User: The target is the putative methyltransferase YcgJ, or possibly one domain of it. Where does this 94-residue minibinder sit on it?

Target: MTPEKYKELSIKEFTQAAQIYDSGHAGIYEMCKDDYPPILTELEKEPFHDVLDCGCGTGPMLQLLHEKYPEKHYVGLDLTPEMIRVAQEKGLSNTEFLVGDSENLPFAEGAFDAVICANSFHHYPNPQDFFNSACRVLRKGGRLILRDYTASDFVVWLMNHLEMPLANLCGHGDVRIRKPAEFVAMAEKAGFTVLTMEKQKGFRAHLVARK

Starting binder: RRRRRNYDDDDDDDDEYFSPDATPTQKAGNRLMRRIFRFLAPIALRLIRSGGDSAIIEFLLFLLERMGMYLLLSTGSPRKSDRYLDLKEEAEER

Structure prediction before any mutation:
């Protein structure tokens, strides 16, 4: 399947999901909310001001950050226009939400102190392009904080060879679940120094990498 | 939230919850994922209660996590989403 087809499937699926958020249903939030405290903890380890959330969806991570640090500068980016429309309705000060592709970030070199990517990376057909682009938009000494699905190496293999092909036939735009070593290799190839790579509860990889 | 059942509710609800652009194959696949989830969840709970931590249990739990996300993304009804969340919470607490 081509990268364009994966992105087409993802946009169709998340356009409908964004409408669920408009109805007040919080089911998808409940599946993802446990990722937000670990990200906040990582951000708080060092000073920050300019934060990018790649694959921001309807903006729940940035909303949580804004509630605690309303004076910082936030940018949320998502490929799905309807997700961005819902995110913009939150009315967060010092925050911009825009439609864009995380694999080709539309920002200047060195624009951000921190880049966040939560629950989005397994949709990326060109994941190295994401790491390269994130590294470019980070200031020297800036951090990438990435959380996404992982499991034991064997279970990741089973998911990619059994579950993923079936999901794609069913119209889901998910591309690939990655092993911890793959996250590390891509980060290092992009020029990051990996500070942390852990498997955490909920089938999550937790990666912190420094430019 | 109370759940009501009759033999026709799930079939009618399934048609309403799919993307307008979904092909018949995609609709059939999403129905199959829902049935697999309903079948596997009690088995996974039973295996957790027995104290196992094998790769098979890890695979089943991850599969349930992934299928749950697909079901939430495919449904537009709060009732079906709330049912999934109840089942997921029960699986995670056990």
């Amino acid at each position: 399947m081509t990268p364009e087809k994966y992105k087409e499937l993802s946009i169709k699926e998340f356009t409908q999901a964004a409408q669920i958020y408009d109805s007040g249903h919080a089911g998808i939030y409940e599946m993802c909310k446990d990722d937000y405290p670990p990200i906040l903890t990582e951000l708080e380890k060092e000073p920050f001001h300019d934060v990018l959330d790649c694959g921001c969806g309807t903006g729940p991570m940035l909303q949580l950050l804004h509630e605690k640090y309303p004076e910082k500068h936030y940018v949320g980016l998502d490929l799905t226009p309807e997700m961005i429309r819902v995110a913009q309705e939150k009315g967060l000060s010092n925050t911009e939400f825009l439609v864009g592709d995380s694999e080709n970030l539309p920002f200047a070199e060195g624009a951000f102190d921190a880049v966040i990517c939560a629950n989005s990376f397994h949709h990326y057909p060109n994941p190295q392009d994401f790491f390269n682009s994130a590294c470019r938009v980070l200031r020297k000494g800036g951090r990438l904080i990435l959380r996404d699905y992982t499991a034991s190496d064997f279970v990741v293999w089973l998911m990619n060879h059994l579950e993923m092909p079936l999901a794609n036939l069913c119209g889901h735009g998910d591309v690939r679940i990655r092993k911890p070593a793959e996250f590390v290799a891509m980060a290092e190839k992009a020029g990051f120094t990996v500070l942390t790579m852990e498997k955490q509860k909920g089938f999550r990889a937790h990666l912190v990498a420094r430019k | 939230r109370r759940r009501r059942r009759n033999y026709d509710d799930d079939d009618d609800d399934d048609d309403e919850y799919f993307s307008p652009d979904a092909t018949p194959t995609q609709k059939a696949g999403n129905r199959l994922m829902r049935r697999i989830f309903r079948f596997l969840a009690p088995i996974a709970l039973r295996l957790i209660r027995s104290g196992g931590d094998s790769a098979i249990i890890e695979f089943l739990l991850f599969l349930l996590e992934r299928m749950g996300m697909y079901l939430l993304l495919s449904t537009g009804s709060p009732r079906k989403s709330d049912r999934y969340l109840d089942l997921k919470e029960e699986a995670e607490e056990r």

Model: Mainly its second helix lies across a site with a hydrophobic patch (Y149, V155, M159, F203), acidic residues (E13, E163, D174) and a nonpolar flank (I28, M31). All structures and outcomes here are computed, and none is a laboratory measurement.

User: Binder R66 forms salt bridges with target E163 and D174 and lies against Y149, M159 and I177. What does R66N do?

Model: It is expected to hurt. Asparagine touches only target M159, probably too short to span the site, and it has no charge to offer the acids.

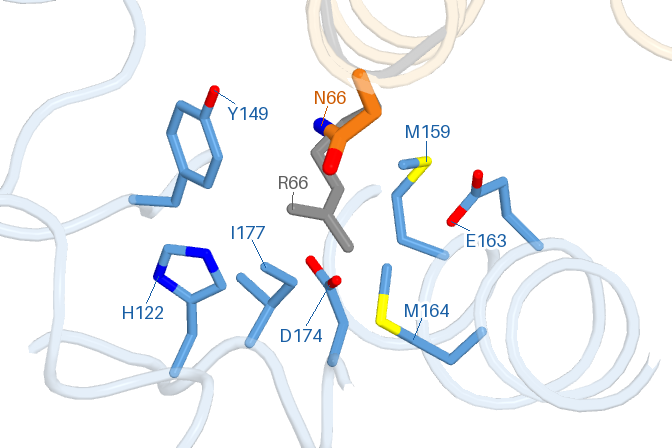
R66N near target M159, E163 and D174, with the old side chain gray, the new one orange and target residues blue. Only one of the repeated predictions is pictured each time, with dashes for its possible hydrogen bonds; only those that persist from model to model count as bonds in the text.

User: Binder Y70 hydrogen-bonds to target E163 and touches A167, H172 and D174. What about Y70K?

Model: The predicted effect is neutral. Lysine keeps target H172 and forms salt bridges with E13 and D174, apparently an even trade for the tyrosine's contacts.

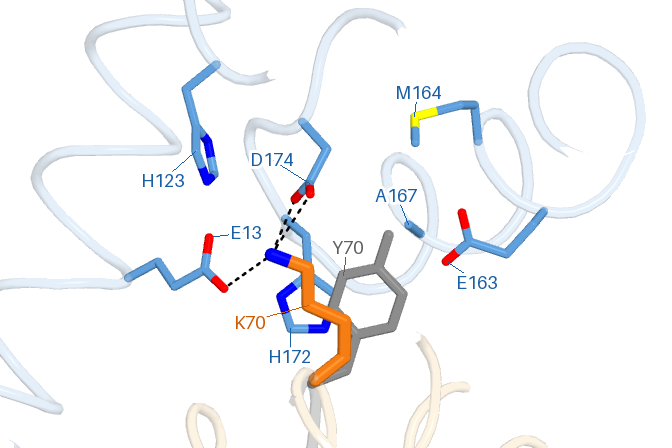
Y70K beside target E13, E163, H172 and D174.

User: And Y17E/M33Q/R66L? Binder Y17 has no stable contact, M33 touches target C170 and H172, and R66 bridges the acids.

Model: This mutant scores below the running best. Binder Q33 hydrogen-bonds to target H172, and E17 stays unengaged. Leucine retains packing against target Y149, M159 and E163 but cannot form salt bridges, a plausible cause, though the swaps are not separated.

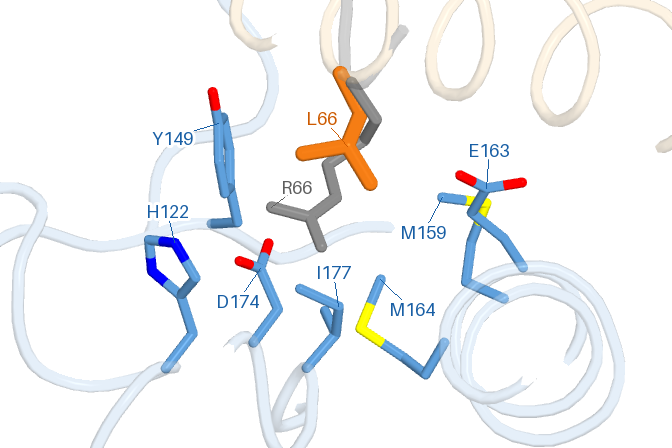
R66L among target Y149, M159, E163 and D174.

User: Binder F62 nestles among target Y149, T150, A151, V155, M159, I177 and F203, while T75 grazes I20 and P78 has no lasting contact. How does F62A/T75M/P78Y fare?

Model: It is computed to be unfavorable. Alanine reaches only target M159 and F203, and neither other new residue engages. Removing the ring from that hydrophobic patch is the likeliest cost.

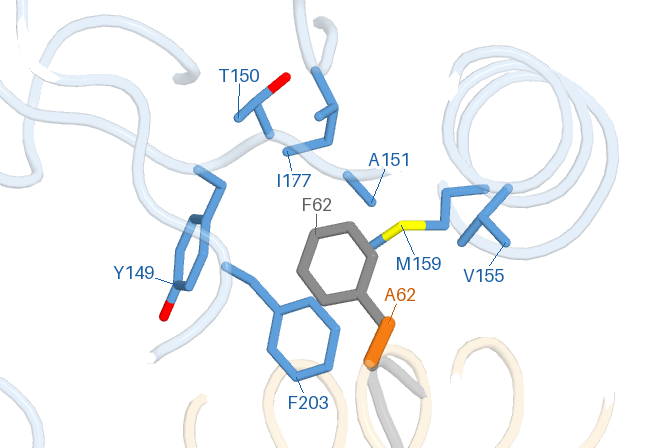
F62A with target Y149, V155, M159 and F203.

User: What about S19N/L73S/S81Q? Binder L73 rests on target E13, F14 and I28, while S19 brushes Q16 and S81 brushes H25.

Model: It scores level with the running best. Serine at 73 keeps only target I28, and the other new residues merely skim the surface, suggesting that leucine's bulk is dispensable here.

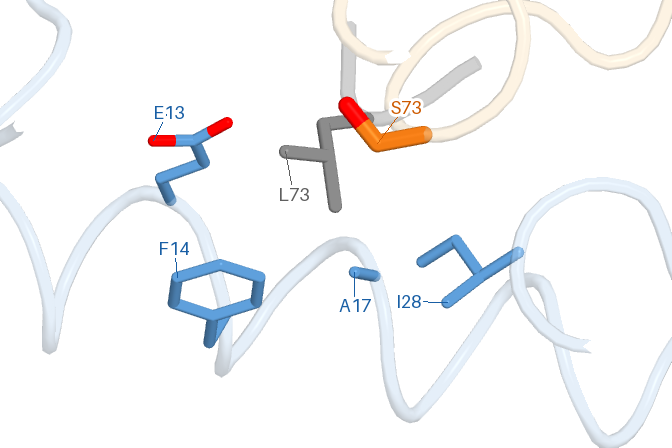
L73S near target E13, F14 and I28.

User: In S19A/N30R/Y84W, binder S19 starts by grazing target Q16, N30 by grazing C170 and H172, and Y84 by leaning on M31. What happens?

Model: Little change is predicted. Arginine hydrogen-bonds to the backbone of target C170, tryptophan stays on M31, and alanine still brushes Q16. The new bond may simply replace one to water.

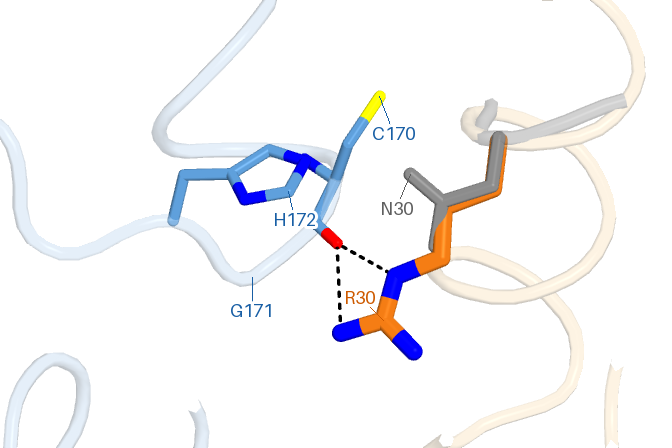
N30R beside target C170, G171 and H172.

User: Binder E16 sits in a loop without a stable target contact. What does E16R do?

Model: It is computed to be neutral. Arginine finds no partner either, which probably explains why reversing the charge matters so little.

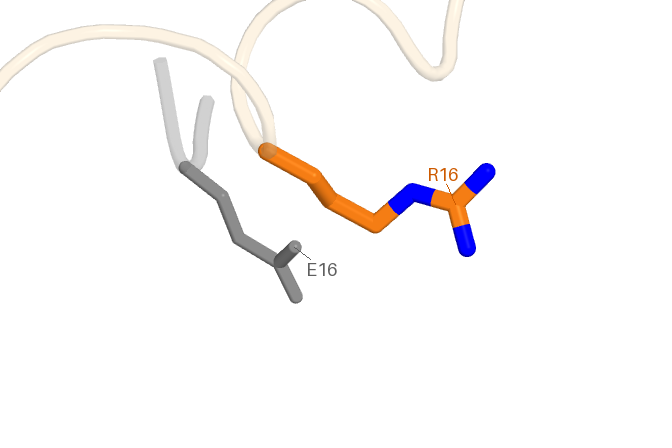
E16R, with no target residue close enough to draw.

User: And L73I, where the binder's leucine touches target E13, F14 and I28?

Model: The predicted effect is negligible. Isoleucine, similar in size and hydrophobicity, meets the same residues.

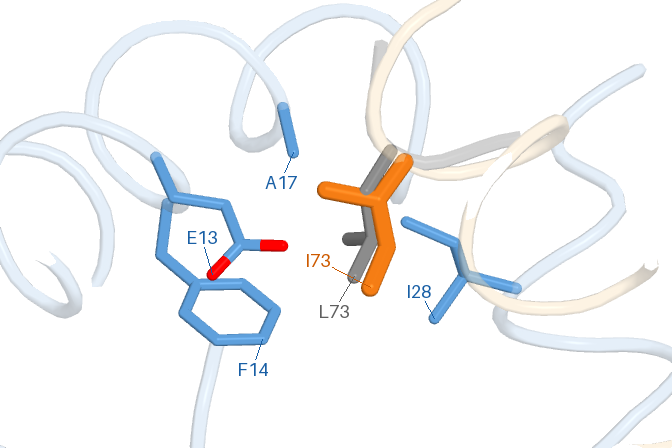
L73I with target E13, F14 and I28.

User: Binder L63 touches target E163, R66 pairs with E163 and D174, and L85 lies against G27 and E30. How does L63H/R66Y/L85K do?

Model: It is predicted to diminish binding sharply. The binder has no reliable modelled placement, so new contacts cannot be read. Losing the arginine's charge may contribute, but so may the other swaps.

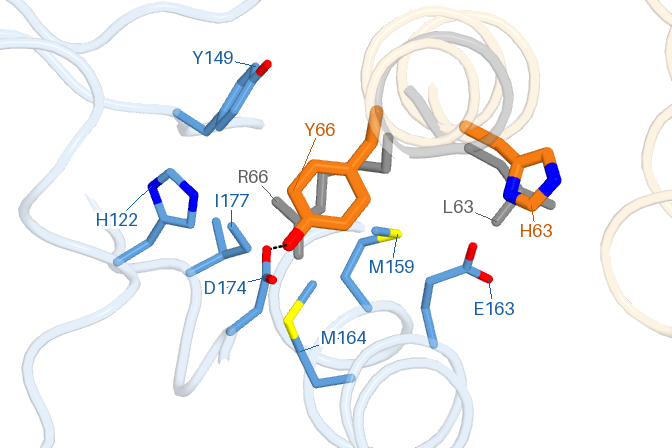
R66Y and L63H near target M159, E163 and D174.

User: Binder E58 hydrogen-bonds to target S152, including its backbone, and touches V155. What about E58D?

Model: It is expected to help greatly, and becomes the running best. Aspartate leaves target S152 and lies against F203. Binder L63 gains target M159, binder E65 hydrogen-bonds to target Y149, and binder S81 reaches target M31, while binder F59 and L61 lose some packing. The shorter side chain may let the helix settle differently, though the contacts alone don't explain so large a gain.

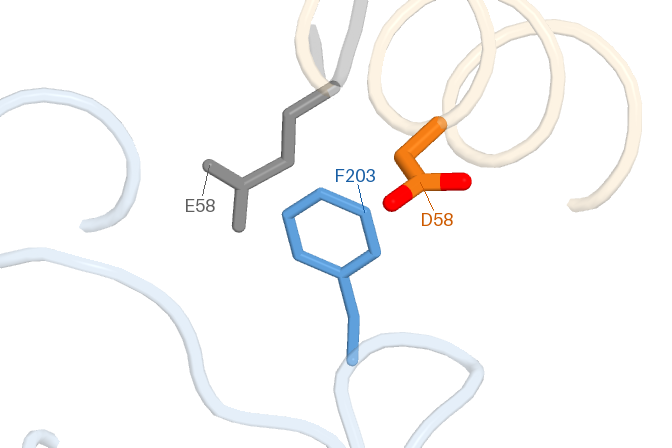
E58D beside target F203, with the old binder laid onto the new pose.

User: On that background, what does L73Y/S74N/S81K do? Binder L73 touches target E13, F14 and I28, S74 grazes H172, and S81 meets M31.

Model: The predicted effect is strongly negative. Tyrosine adds target A17 and a hydrogen bond to the E13 backbone, asparagine still grazes H172, and lysine moves to E30. The contacts that binder D58, L63 and E65 gained with E58D vanish, so the bulkier residues may disturb that seating.

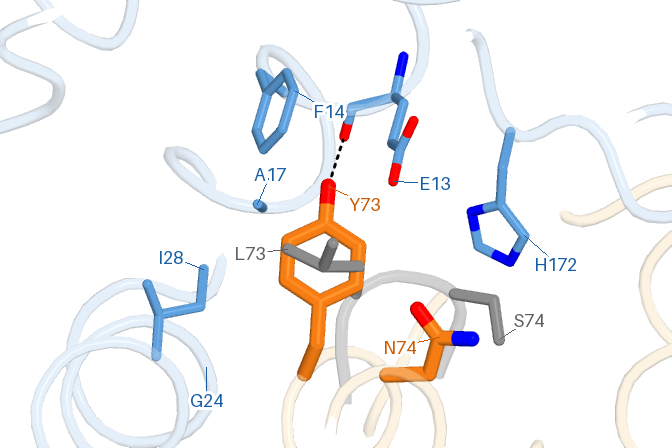
L73Y and S74N near target E13, F14, A17 and H172.

User: And G29A/Y70K/L73I? Binder G29 brushes target C170, Y70 touches E163, A167, H172 and D174, and L73 touches E13, F14 and I28.

Model: This mutant scores above the running best and replaces it. Alanine settles against target L169 and C170, and lysine bridges E13 and D174. Isoleucine meets target E13, A17 and H172, with a backbone hydrogen bond to Q16. Binder M33 also gains target L166 and A167. Y70K and L73I were each neutral in the starting design, so the gain could come from alanine, which adds packing and favors helices, or from the combination.

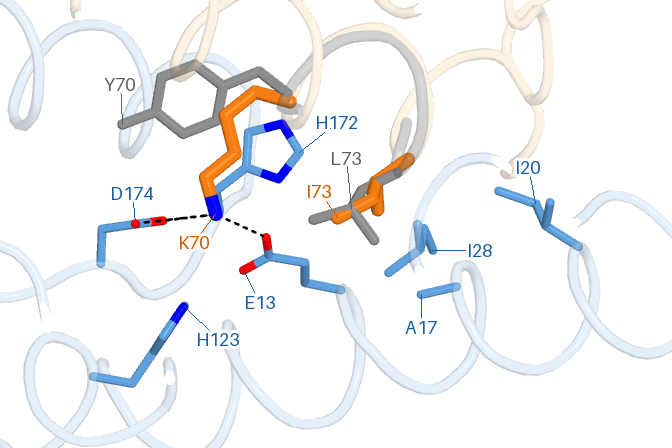
L73I and Y70K among target E13, A17, H172 and D174.

User: Binder F18, in a loop, rests against target Q16. What about F18L?

Model: It scores about the same as the running best. Leucine only grazes target Q16, suggesting that this peripheral contact contributes little.

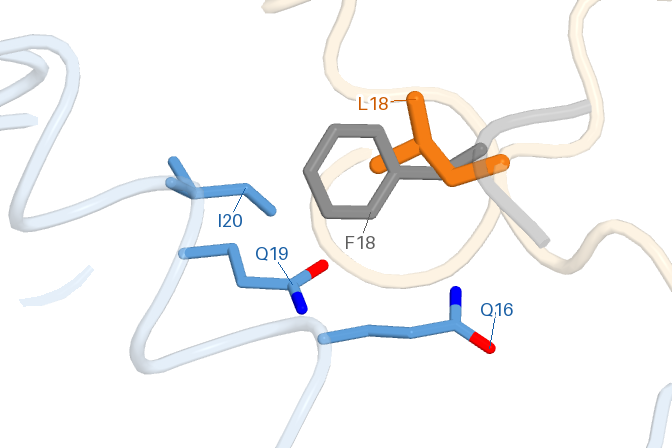
F18L near target Q16, Q19 and I20.

User: Binder L85 lies against target E30 and M31. What does L85F do?

Model: No real change is expected. Phenylalanine covers the same residues, while binder Y84 loses target M31 and binder M69 loses target I28. The ring may just redistribute packing.

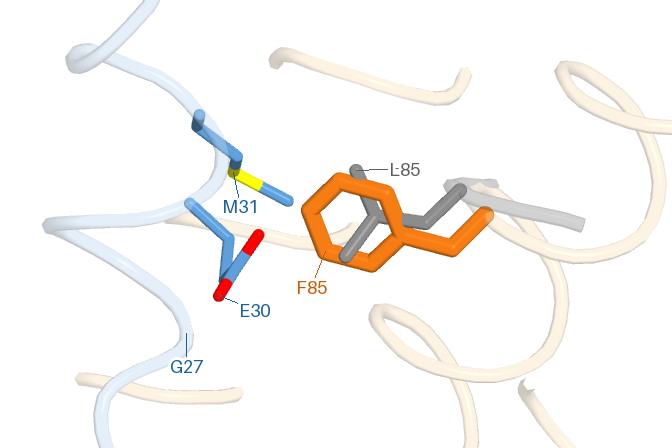
L85F beside target G27, E30 and M31.

User: How about R1I/Q26N/D58R? Binder R1 has no lasting contact, Q26 touches target C170 and G171, and D58 touches F203.

Model: It is computed to be unfavorable. Isoleucine stays unengaged, asparagine trades target G171 for a hydrogen bond to the L169 backbone, and arginine still touches F203. Binder F62 loses target I177 and binder R66 loses target M159. A long side chain at 58 may loosen the central packing, but that swap is not isolated.

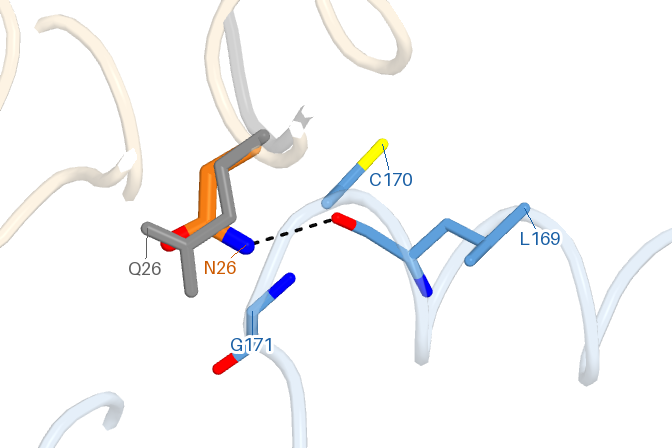
Q26N with target L169, C170 and G171.

User: Binder R66 now lies along target Y149 and M159, still bridging E163 and D174. What does R66T do?

Model: It is predicted to diminish binding markedly. Threonine keeps target Y149 and M159 and hydrogen-bonds to E163, but the salt bridges go. Binder K70 switches from target E13 to E163, apparently without compensating. Like the other replacements at 66, threonine lacks the positive charge these acids seem to require.

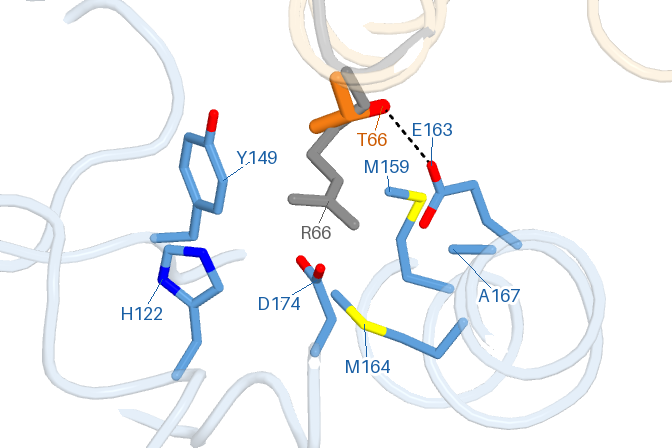
R66T among target Y149, M159, E163 and D174.

User: Binder K88, in the third helix, forms a salt bridge with target D34. What about K88W?

Model: It is expected to hurt. Tryptophan makes no stable contact, binder E65 loses its salt bridge to target R204, and binder F62 loses target V155 and I177. The lysine's charge pair probably helps hold the binder in position.

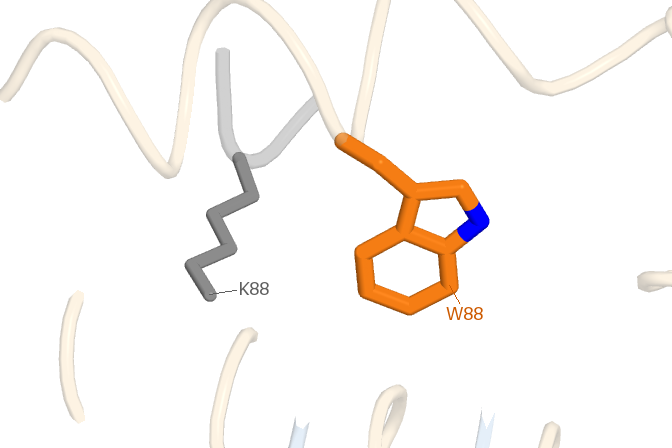
K88W, with the old binder laid onto the new pose and no target residue close enough to draw.

User: Which design comes out best overall?

Model: The one carrying G29A/E58D/Y70K/L73I. It scores far above the start, and its interface is predicted with confidence.

Final binder: RRRRRNYDDDDDDDDEYFSPDATPTQKAANRLMRRIFRFLAPIALRLIRSGGDSAIIDFLLFLLERMGMKLLISTGSPRKSDRYLDLKEEAEER

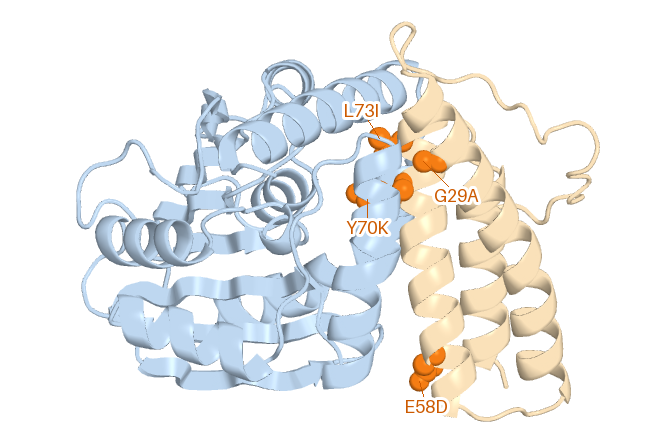
The final complex, with the target pale blue, the binder pale orange and side chains that differ from the start as orange spheres.

User: What does this target want from a binder?

Model: The predictions favor arginine at binder position 66, facing target E163 and D174, and lysine at 88, facing target D34. They appear to favor a large hydrophobic ring at 62, against target Y149, V155, M159 and F203. At 58, short aspartate is strongly preferred to glutamate. Alanine at 29, lysine at 70 and isoleucine at 73 are favored as a set, while binder positions 16, 18 and 85 tolerate the swaps tried.

The predictions argue against uncharged residues at 66 and tryptophan at 88. Less certainly, since these came with other swaps, they disfavor alanine at 62, arginine at 58 and added bulk at 73 and 81.